# Design review: a nanobody against a DUF2188 family protein from Rhodanobacteraceae

The target is a DUF2188 family protein from Rhodanobacteraceae, and the sequence shown may be one domain of it. The binder is a nanobody. Structures and binding outcomes alike are computed here; nothing has been measured.

Target sequence: MSDEVVIYIAPPSTTRGQWRVRSDGRKEEQRADEKSAVAFAADHARMVLNAGGTAVVKIERADGSWETLRI

Starting nanobody: QVQLVESGGGLVQAGGSLRLSCAASGSISYIDHMGWYRQAPGKQRELVAVISRLGFSLYADSVEGRSTISSDNAKNTVYLQLSSLKPEDTAVYYCNANVRLRGGGGTTGDYWGQGTQVTVSS

Predicted starting complex, target first:
């Protein structure tokens, strides 16, 4: 069984809301815009890789589908 | 307060390479992150790559294995190396930076360049 960490980035649910970054077992982080959330996710993914794990980052697009961002 | 100046775009044949540069200047204390977006005719602006202050990056799936984002923090400059270019990469490429402003009391700003055209011929 792989110990892959999935990091999810989701857009705000309201026009005044925050972008949300979450992964299993960790407190949700919030950022003001998409690229700030992506930058945070990049840091988190690298920490997982540096610890010897595997990570994948997924971002929810406006149509509700998910795109995988590559490390 | 802050200006982003892009360069390096142009016309290139499929399979070719380009290096885009973006230099930030102005009232900058530090840059929290920088990135590249692109917009093809008739499409929404999409993420290409982001690099964090720590130097860690993420890439859109569409450019995986064909792009490298890097930064020179001493020059407040970000680069995007594009290789194995395809006609589908034709777009205006926009640089973006999130910047902590000098003397702003914790103020950050989000800045965009004017864009540089990349055209990939078949």
């Amino acid at each position: 069984m792989s110990d892959e960490v999935v990091i999810y980035i989701a857009p705000p649910s309201t026009t005044r809301g925050q972008w949300r970054v979450r992964s299993d077992g960790r407190k949700e982080e919030q950022r003001a815009d998409e690229k700030s959330a992506v930058a945070f996710a990049a840091d988190h993914a690298r920490m997982v890789l540096n610890a010897g794990g595997t990570a994948v980052v997924k971002i929810e697009r406006a149509d509700g589908s998910w795109e995988t961002l590559r490390i | 307060q802050v200006q982003l100046v892009e360069s390096g775009g142009g016309l290139v044949q499929a399979g070719g390479s380009l290096r885009l540069s973006c230099a930030a200047s102005g009232s900058i204390s530090y840059i929290d992150h920088m990135g590249w977006y692109r917009q093809a005719p008739g499409k929404q602006r999409e993420l290409v790559a982001v690099i964090s202050r720590l130097g860690f990056s993420l890439y859109a799936d569409s450019v995986e294995g064909r792009s490298t984002i890097s930064s020179d923090n001493a020059k407040n400059t970000v680069y995007l190396q594009l290789s194995s270019l395809k006609p589908e990469d034709t777009a205006v490429y926009y640089c973006n930076a999130n910047v902590r402003l000098r003397g702003g009391g914790g103020t950050t700003g989000d800045y965009w360049g004017q864009g540089t055209q990349v055209t990939v011929s078949s």

Residues are numbered sequentially along each chain, not by an antibody scheme.

In the starting model, the nanobody covers a target helix (Lys35 to Arg46) and the strand residues beside it (Val57 and Glu67 to Arg70). Three zones matter. In CDR2, the binder's Leu58 sits in an apolar patch made by the target's Val38, Ala41, Ala42, Val57, Leu69 and Ile71, while Ser52, Leu54 and Phe56 gather around the target's Asp43. At the near end of the helix, the binder's His33, Asn96 and Asp110 surround the target's Lys35. At the edge, the binder's framework residues Asp61 and Glu64 meet the target's Arg70. This design is the first reference, and each mutant below is compared with the reference of its moment.

## 1. p.Phe56Thr

Phe56, in CDR2, lies against the target's Ala42, Asp43 and Arg46. The swap puts a small, polar Thr there.

For the p.Phe56Thr mutant, we'd expect binding to be far weaker than the reference's, so the reference stays. The model finds no reliable placement for this mutant. Thr is probably too small to replace the surface that the aromatic ring covers.

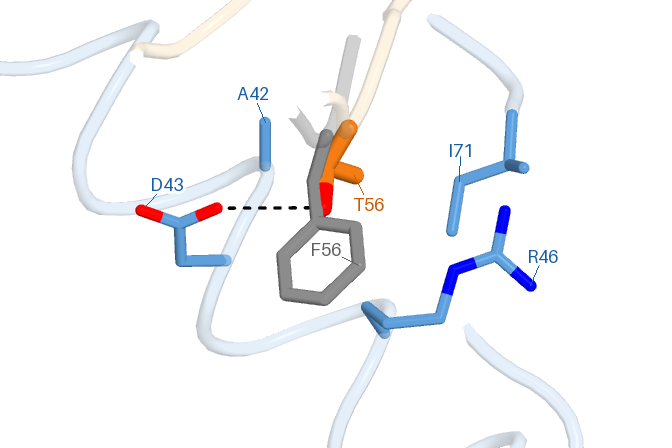
Close-up of p.Phe56Thr, with the old side chain in gray, the new one in orange and the target's Ala42, Asp43, Arg46 and Ile71 in blue. In every panel, a dashed line is a polar contact in that particular model; the discussion ignores those that don't recur across predictions.

## 2. p.Asn96Tyr

Asn96, in CDR3, rests on the target's Lys35. The swap replaces a compact polar side chain with a large aromatic one.

With p.Asn96Tyr in place, the target is predicted to be engaged much worse than by the reference, which is kept. Again the model settles on no dependable pose, so there are no new contacts to read. Tyr's extra bulk may be hard to fit beside Lys35.

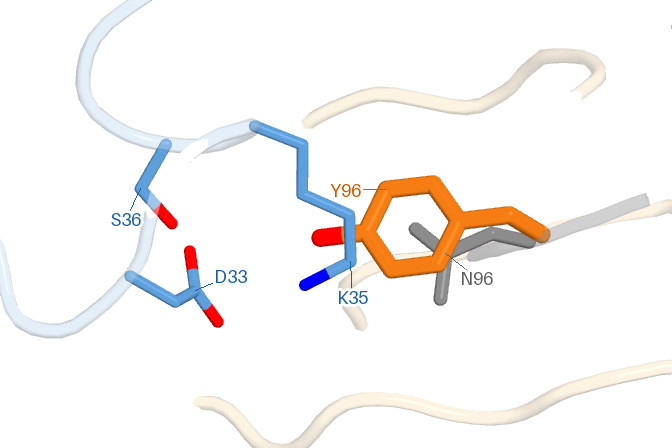
Close-up of p.Asn96Tyr, laid onto the earlier design's pose, with the target's Asp33, Lys35 and Ser36.

## 3. p.His33Leu

His33, in CDR1, touches the target's Lys35, Ser36 and Ala39. The swap brings in an aliphatic side chain.

p.His33Leu within the binding region is predicted to favor binding to the target, and the mutant becomes the new reference. Leu33 keeps Lys35 and Ala39 and trades Ser36 for Val38. Elsewhere, the binder's Ser52 now reaches Ala39 and its Glu64 forms a salt bridge with the target's Arg70, while Val50 loses its contacts with Val38 and Ala39. Apolar Leu is likely a better partner than His for Val38 and Ala39.

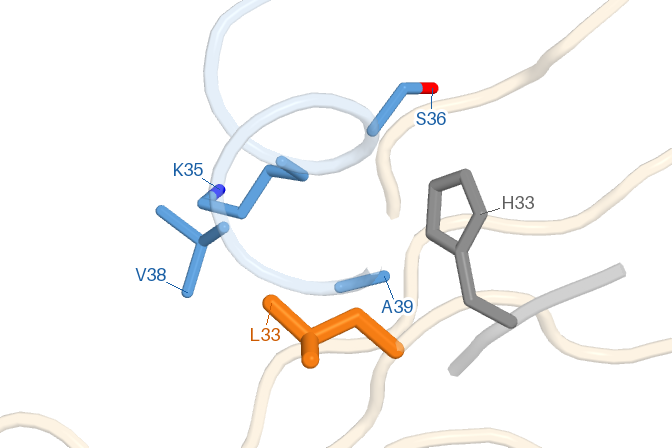
Close-up of p.His33Leu with the target's Lys35, Ser36, Val38 and Ala39.

## 4. p.Ser57Ala

Ser57, in CDR2, is at the margin of the interface, with only slight contact to the target's Arg70 and Ile71. The swap removes its hydroxyl group.

For the p.Ser57Ala mutant, we'd expect binding to be stronger than the reference's, and the swap is carried forward. Ala57 has the same slight contact with the same two residues, so the contacts don't explain the predicted gain.

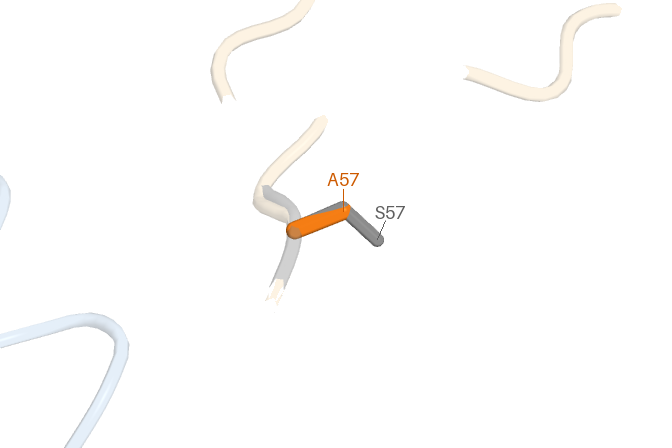
Close-up of p.Ser57Ala, where no target residue is close enough to be drawn.

## 5. p.Leu54Val

Leu54, in CDR2, leans on the target's Asp43. The swap keeps the side chain apolar but shortens it.

With p.Leu54Val in place, the target is predicted to be engaged far worse than by the reference, which stands. Val54 leaves Asp43 and has only marginal contact with the target's Arg46. Its neighbors move too: Ser52 loses its hydrogen bond to Asp43, and Phe56 shifts from Asp43 toward Ala42 and Ala45. The shorter side chain probably cannot hold the contact with Asp43.

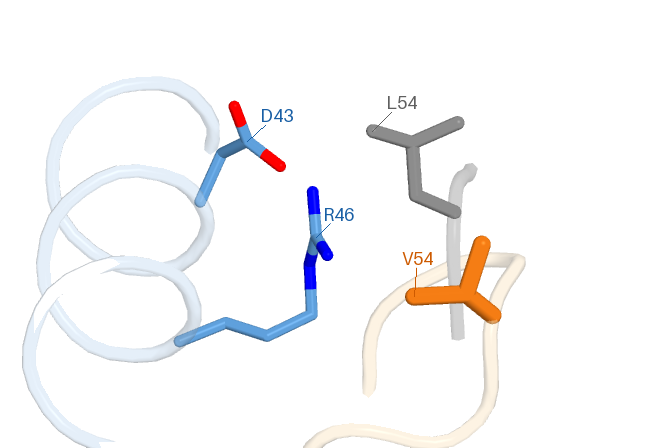
Close-up of p.Leu54Val with the target's Asp43 and Arg46.

## 6. p.Ser52Asn

Ser52, in CDR2, touches the target's Ala39 and hydrogen-bonds to Asp43. The swap gives a longer side chain that is still polar.

p.Ser52Asn within the binding region is predicted to have a roughly neutral influence on binding, and the reference is retained. Asn52 keeps both contacts and adds a hydrogen bond to the backbone of Ala39. Against that, the binder's Leu54 loses Asp43 and its Asn98 loses a hydrogen bond to the target's Asp33. These gains and losses may roughly cancel.

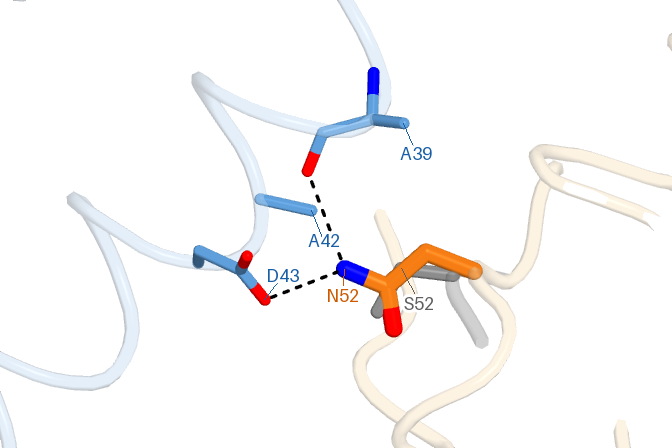
Close-up of p.Ser52Asn with the target's Ala39, Ala42 and Asp43.

## 7. p.Leu33Glu

Leu33, now part of the reference, covers the target's Lys35, Val38 and Ala39. The swap introduces a negative charge near that lysine.

For the p.Leu33Glu mutant, we'd expect binding to be much weaker than the reference's, and the swap is dropped. The model gives no trustworthy pose. Lys35 could in principle welcome the charge, but Val38 and Ala39 offer it nothing, which is a likely reason for the loss.

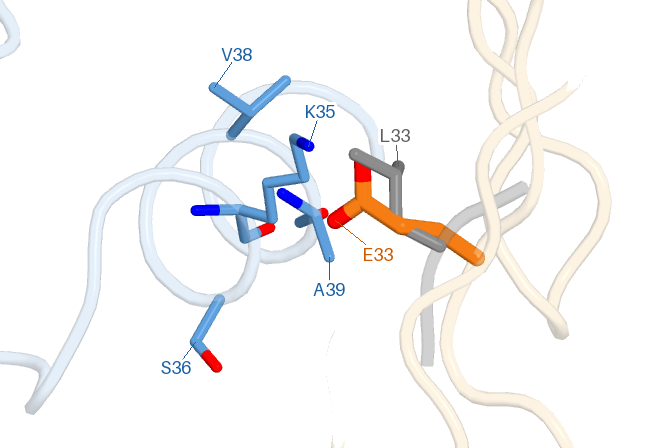
Close-up of p.Leu33Glu, laid onto the earlier design's pose, with the target's Lys35, Ser36, Val38 and Ala39.

## 8. p.Leu33Ile

The same Leu33 contacts are at stake, but this swap changes only the branching of the side chain.

With p.Leu33Ile in place, the target is predicted to be engaged worse than by the reference, which remains. Ile33 still touches Lys35, Val38 and Ala39. The losses are nearby: Ser52 no longer reaches Ala39, and Asn98 gives up its hydrogen bond to the target's Asp33. The different shape of Ile may disturb these neighbors.

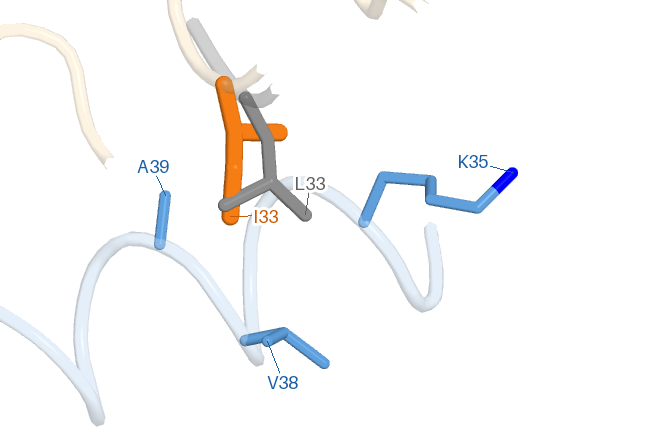
Close-up of p.Leu33Ile with the target's Lys35, Val38 and Ala39.

## 9. p.Leu58Arg

In the reference, Leu58 of CDR2 sits among the target's Ala42, Val57, Leu69 and Ile71. The swap puts a long, positively charged side chain there.

p.Leu58Arg within the binding region is predicted to disfavor binding strongly, and the reference is unchanged. No pose can be relied on. The likely reason is the cost of placing a charge against an apolar patch.

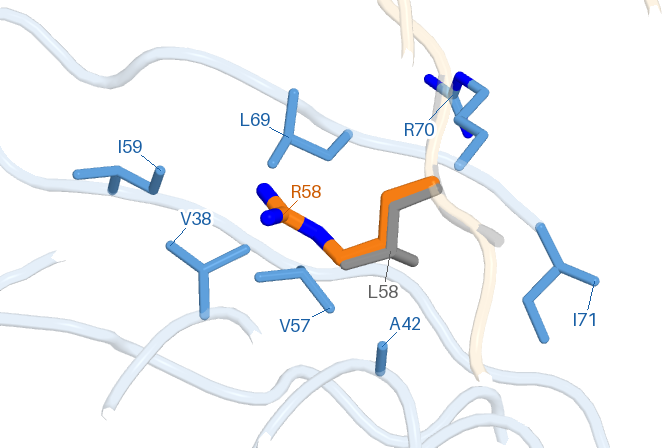
Close-up of p.Leu58Arg, laid onto the earlier design's pose, with the target's Val38, Ala42, Val57, Ile59, Leu69, Arg70 and Ile71.

## 10. p.Leu58Val

This swap, at the same position, keeps the side chain apolar but makes it smaller.

For the p.Leu58Val mutant, we'd expect binding to be far weaker than the reference's, so Leu58 stays. Val58 touches Val38, Leu69 and Ile71 but loses Ala42 and Val57, and the whole pose shifts. The binder's Leu47 also loses Leu69. Val is probably too small to fill the patch.

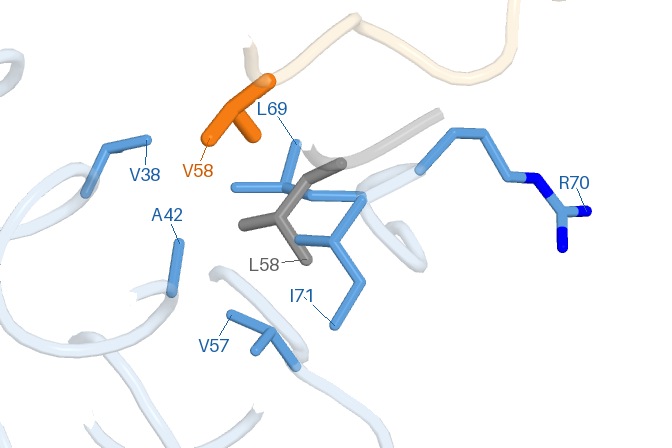
Close-up of p.Leu58Val with the target's Val38, Ala42, Val57, Leu69, Arg70 and Ile71.

## 11. p.Leu33Asp

Leu33, against Lys35, Val38 and Ala39, is now exchanged for a short acidic residue.

With p.Leu33Asp in place, the target is predicted to be engaged far worse than by the reference, which holds. The binder's new Asp33 does form a salt bridge with the target's Lys35 and a hydrogen bond to Ser36, but it loses Val38. Meanwhile, the binder's Asp110 loses its own salt bridge with Lys35. The new charge pair seems to replace an existing one rather than add to it.

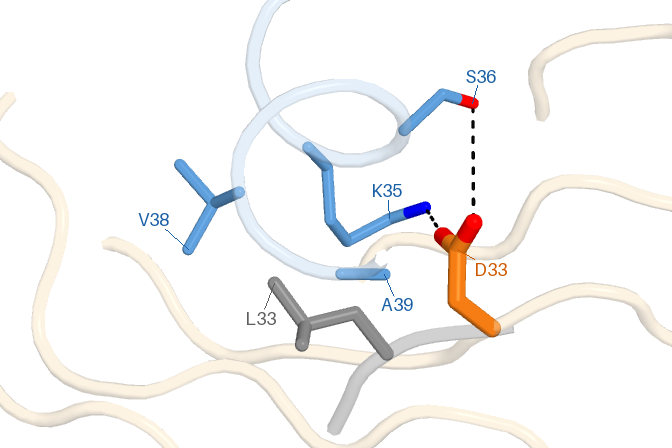
Close-up of p.Leu33Asp with the target's Lys35, Ser36, Val38 and Ala39.

## 12. p.Asn98Asp

Asn98, in CDR3, hydrogen-bonds to the target's Asp33 and rests on Lys35. The swap makes it acidic at nearly the same size.

p.Asn98Asp within the binding region is predicted to disfavor binding, and the reference carries on. Asp98 keeps Lys35 and gains a hydrogen bond to Ser36, but it now sits near the target's Asp33 with the same charge. That repulsion probably outweighs the gain.

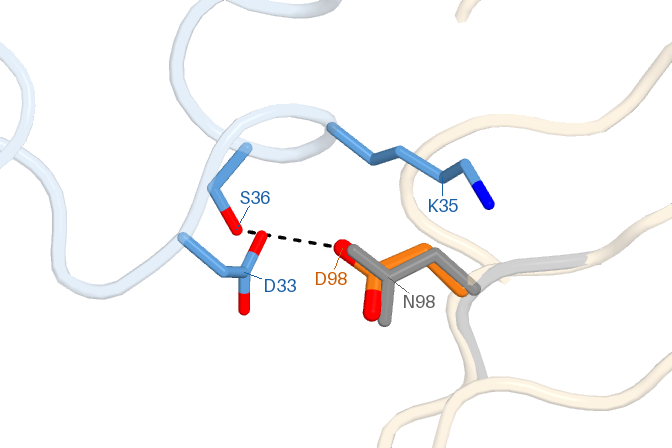
Close-up of p.Asn98Asp with the target's Asp33, Lys35 and Ser36.

## 13. p.Asp110Met

Asp110, in CDR3, lies against the target's Lys35 and forms a salt bridge with it. The swap removes the charge and adds a long apolar side chain.

For the p.Asp110Met mutant, we'd expect binding to be far weaker than the reference's, and Asp110 is kept. The model offers no convincing pose. Met cannot pair with the charge on Lys35, which likely accounts for much of the loss.

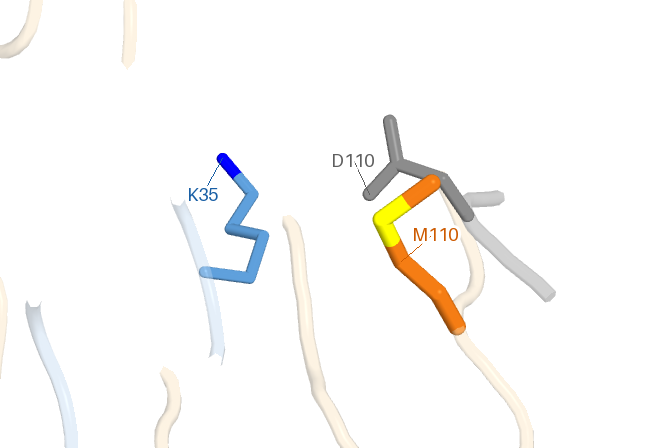
Close-up of p.Asp110Met with the target's Lys35.

## 14. p.Leu33Met

Leu33 is tested once more, this time against a longer, more flexible apolar side chain facing Lys35, Val38 and Ala39.

With p.Leu33Met in place, the target is predicted to be engaged much worse than by the reference, which is not replaced. The model has no confidence in any placement. Met is apolar too, so polarity cannot be the reason, and the contacts don't supply another.

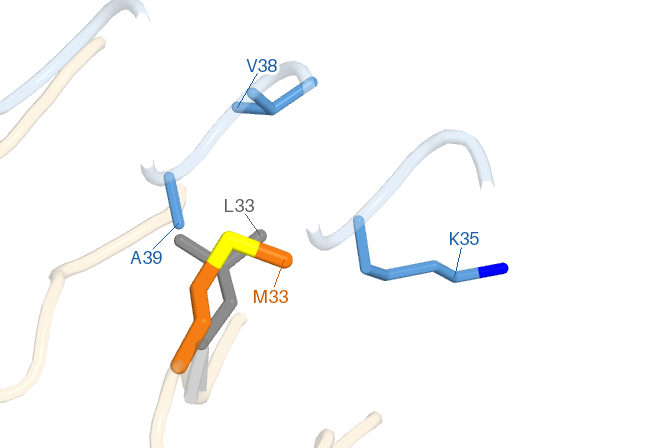
Close-up of p.Leu33Met with the target's Lys35, Val38 and Ala39.

## 15. p.Ser52Val

Ser52 touches Ala39 and hydrogen-bonds to the target's Asp43. This swap replaces its hydroxyl group with an apolar side chain.

p.Ser52Val within the binding region is predicted to disfavor binding by a wide margin, and Ser52 remains. Val52 has only slight contact with Ala42. The binder's Leu54 and Phe56 both come away from Asp43, and Leu58 loses Val57. Val's inability to hydrogen-bond with Asp43 is the likely trigger.

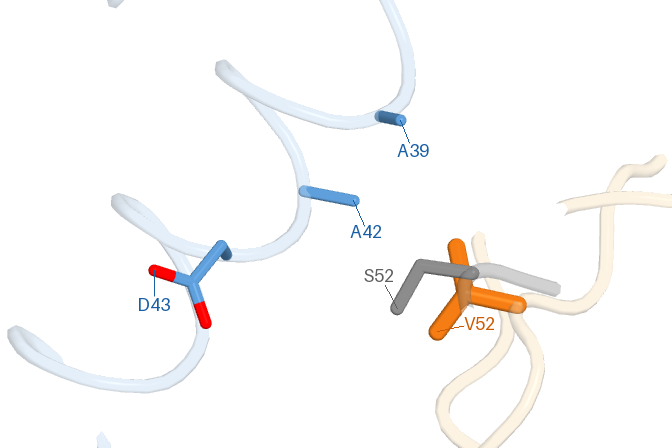
Close-up of p.Ser52Val with the target's Ala39, Ala42 and Asp43.

## 16. p.Leu58Glu

Leu58, among Ala42, Val57, Leu69 and Ile71, is swapped for an acidic residue.

For the p.Leu58Glu mutant, we'd expect binding to be far weaker than the reference's, which therefore stays as it is. No dependable pose emerges. As with Arg at this position, a charge probably suits the apolar patch poorly.

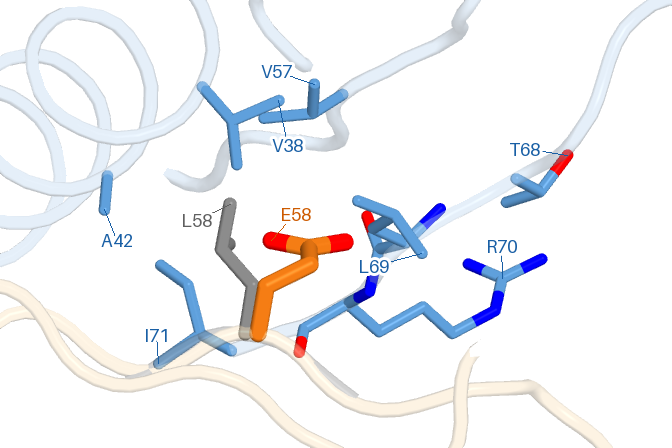
Close-up of p.Leu58Glu, laid onto the earlier design's pose, with the target's Val38, Ala42, Val57, Thr68, Leu69, Arg70 and Ile71.

## The best design

The overall best is the reference set at trial 4, p.His33Leu/p.Ser57Ala. It is predicted to bind far better than the starting design, and its modelled interface is confident.

Final nanobody: QVQLVESGGGLVQAGGSLRLSCAASGSISYIDLMGWYRQAPGKQRELVAVISRLGFALYADSVEGRSTISSDNAKNTVYLQLSSLKPEDTAVYYCNANVRLRGGGGTTGDYWGQGTQVTVSS

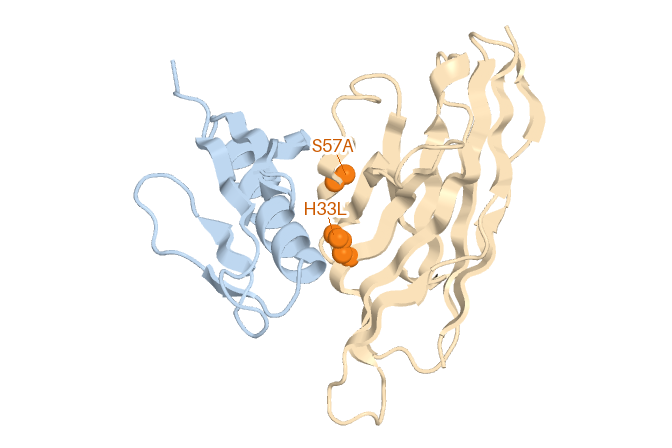
The whole final complex, with the target in pale blue, the binder in pale orange and the side chains that differ from the start as orange spheres.

## What this target wants from a binder

The predictions favor an apolar anchor at the center. Position 58 wants Leu: Val is too small there, and neither Arg nor Glu is tolerated. Position 33 also favors Leu, over His, Ile, Met, Asp and Glu. Being apolar is not enough at this position, and the failure of Met remains unexplained.

Around the target's Asp43, the predictions favor a small hydrogen-bonding residue at position 52, where Ser and Asn come out about equal and Val does badly. They also favor Leu over Val at 54, and Phe over Thr at 56.

Around the target's Lys35, they favor an acidic Asp110, with neutral Asn at 96 and 98. One acidic partner for Lys35 seems to serve better than acids added at 33 or 98, and the target's own Asp33 makes extra negative charge nearby risky. A bulky Tyr at 96 is also best avoided.

At position 57, Ala is favored over Ser, for reasons the contacts don't show. The binder's Asp61 and Glu64 both form salt bridges with the target's Arg70 in the final model. Neither was varied, so keeping them is a sensible default rather than a tested lesson.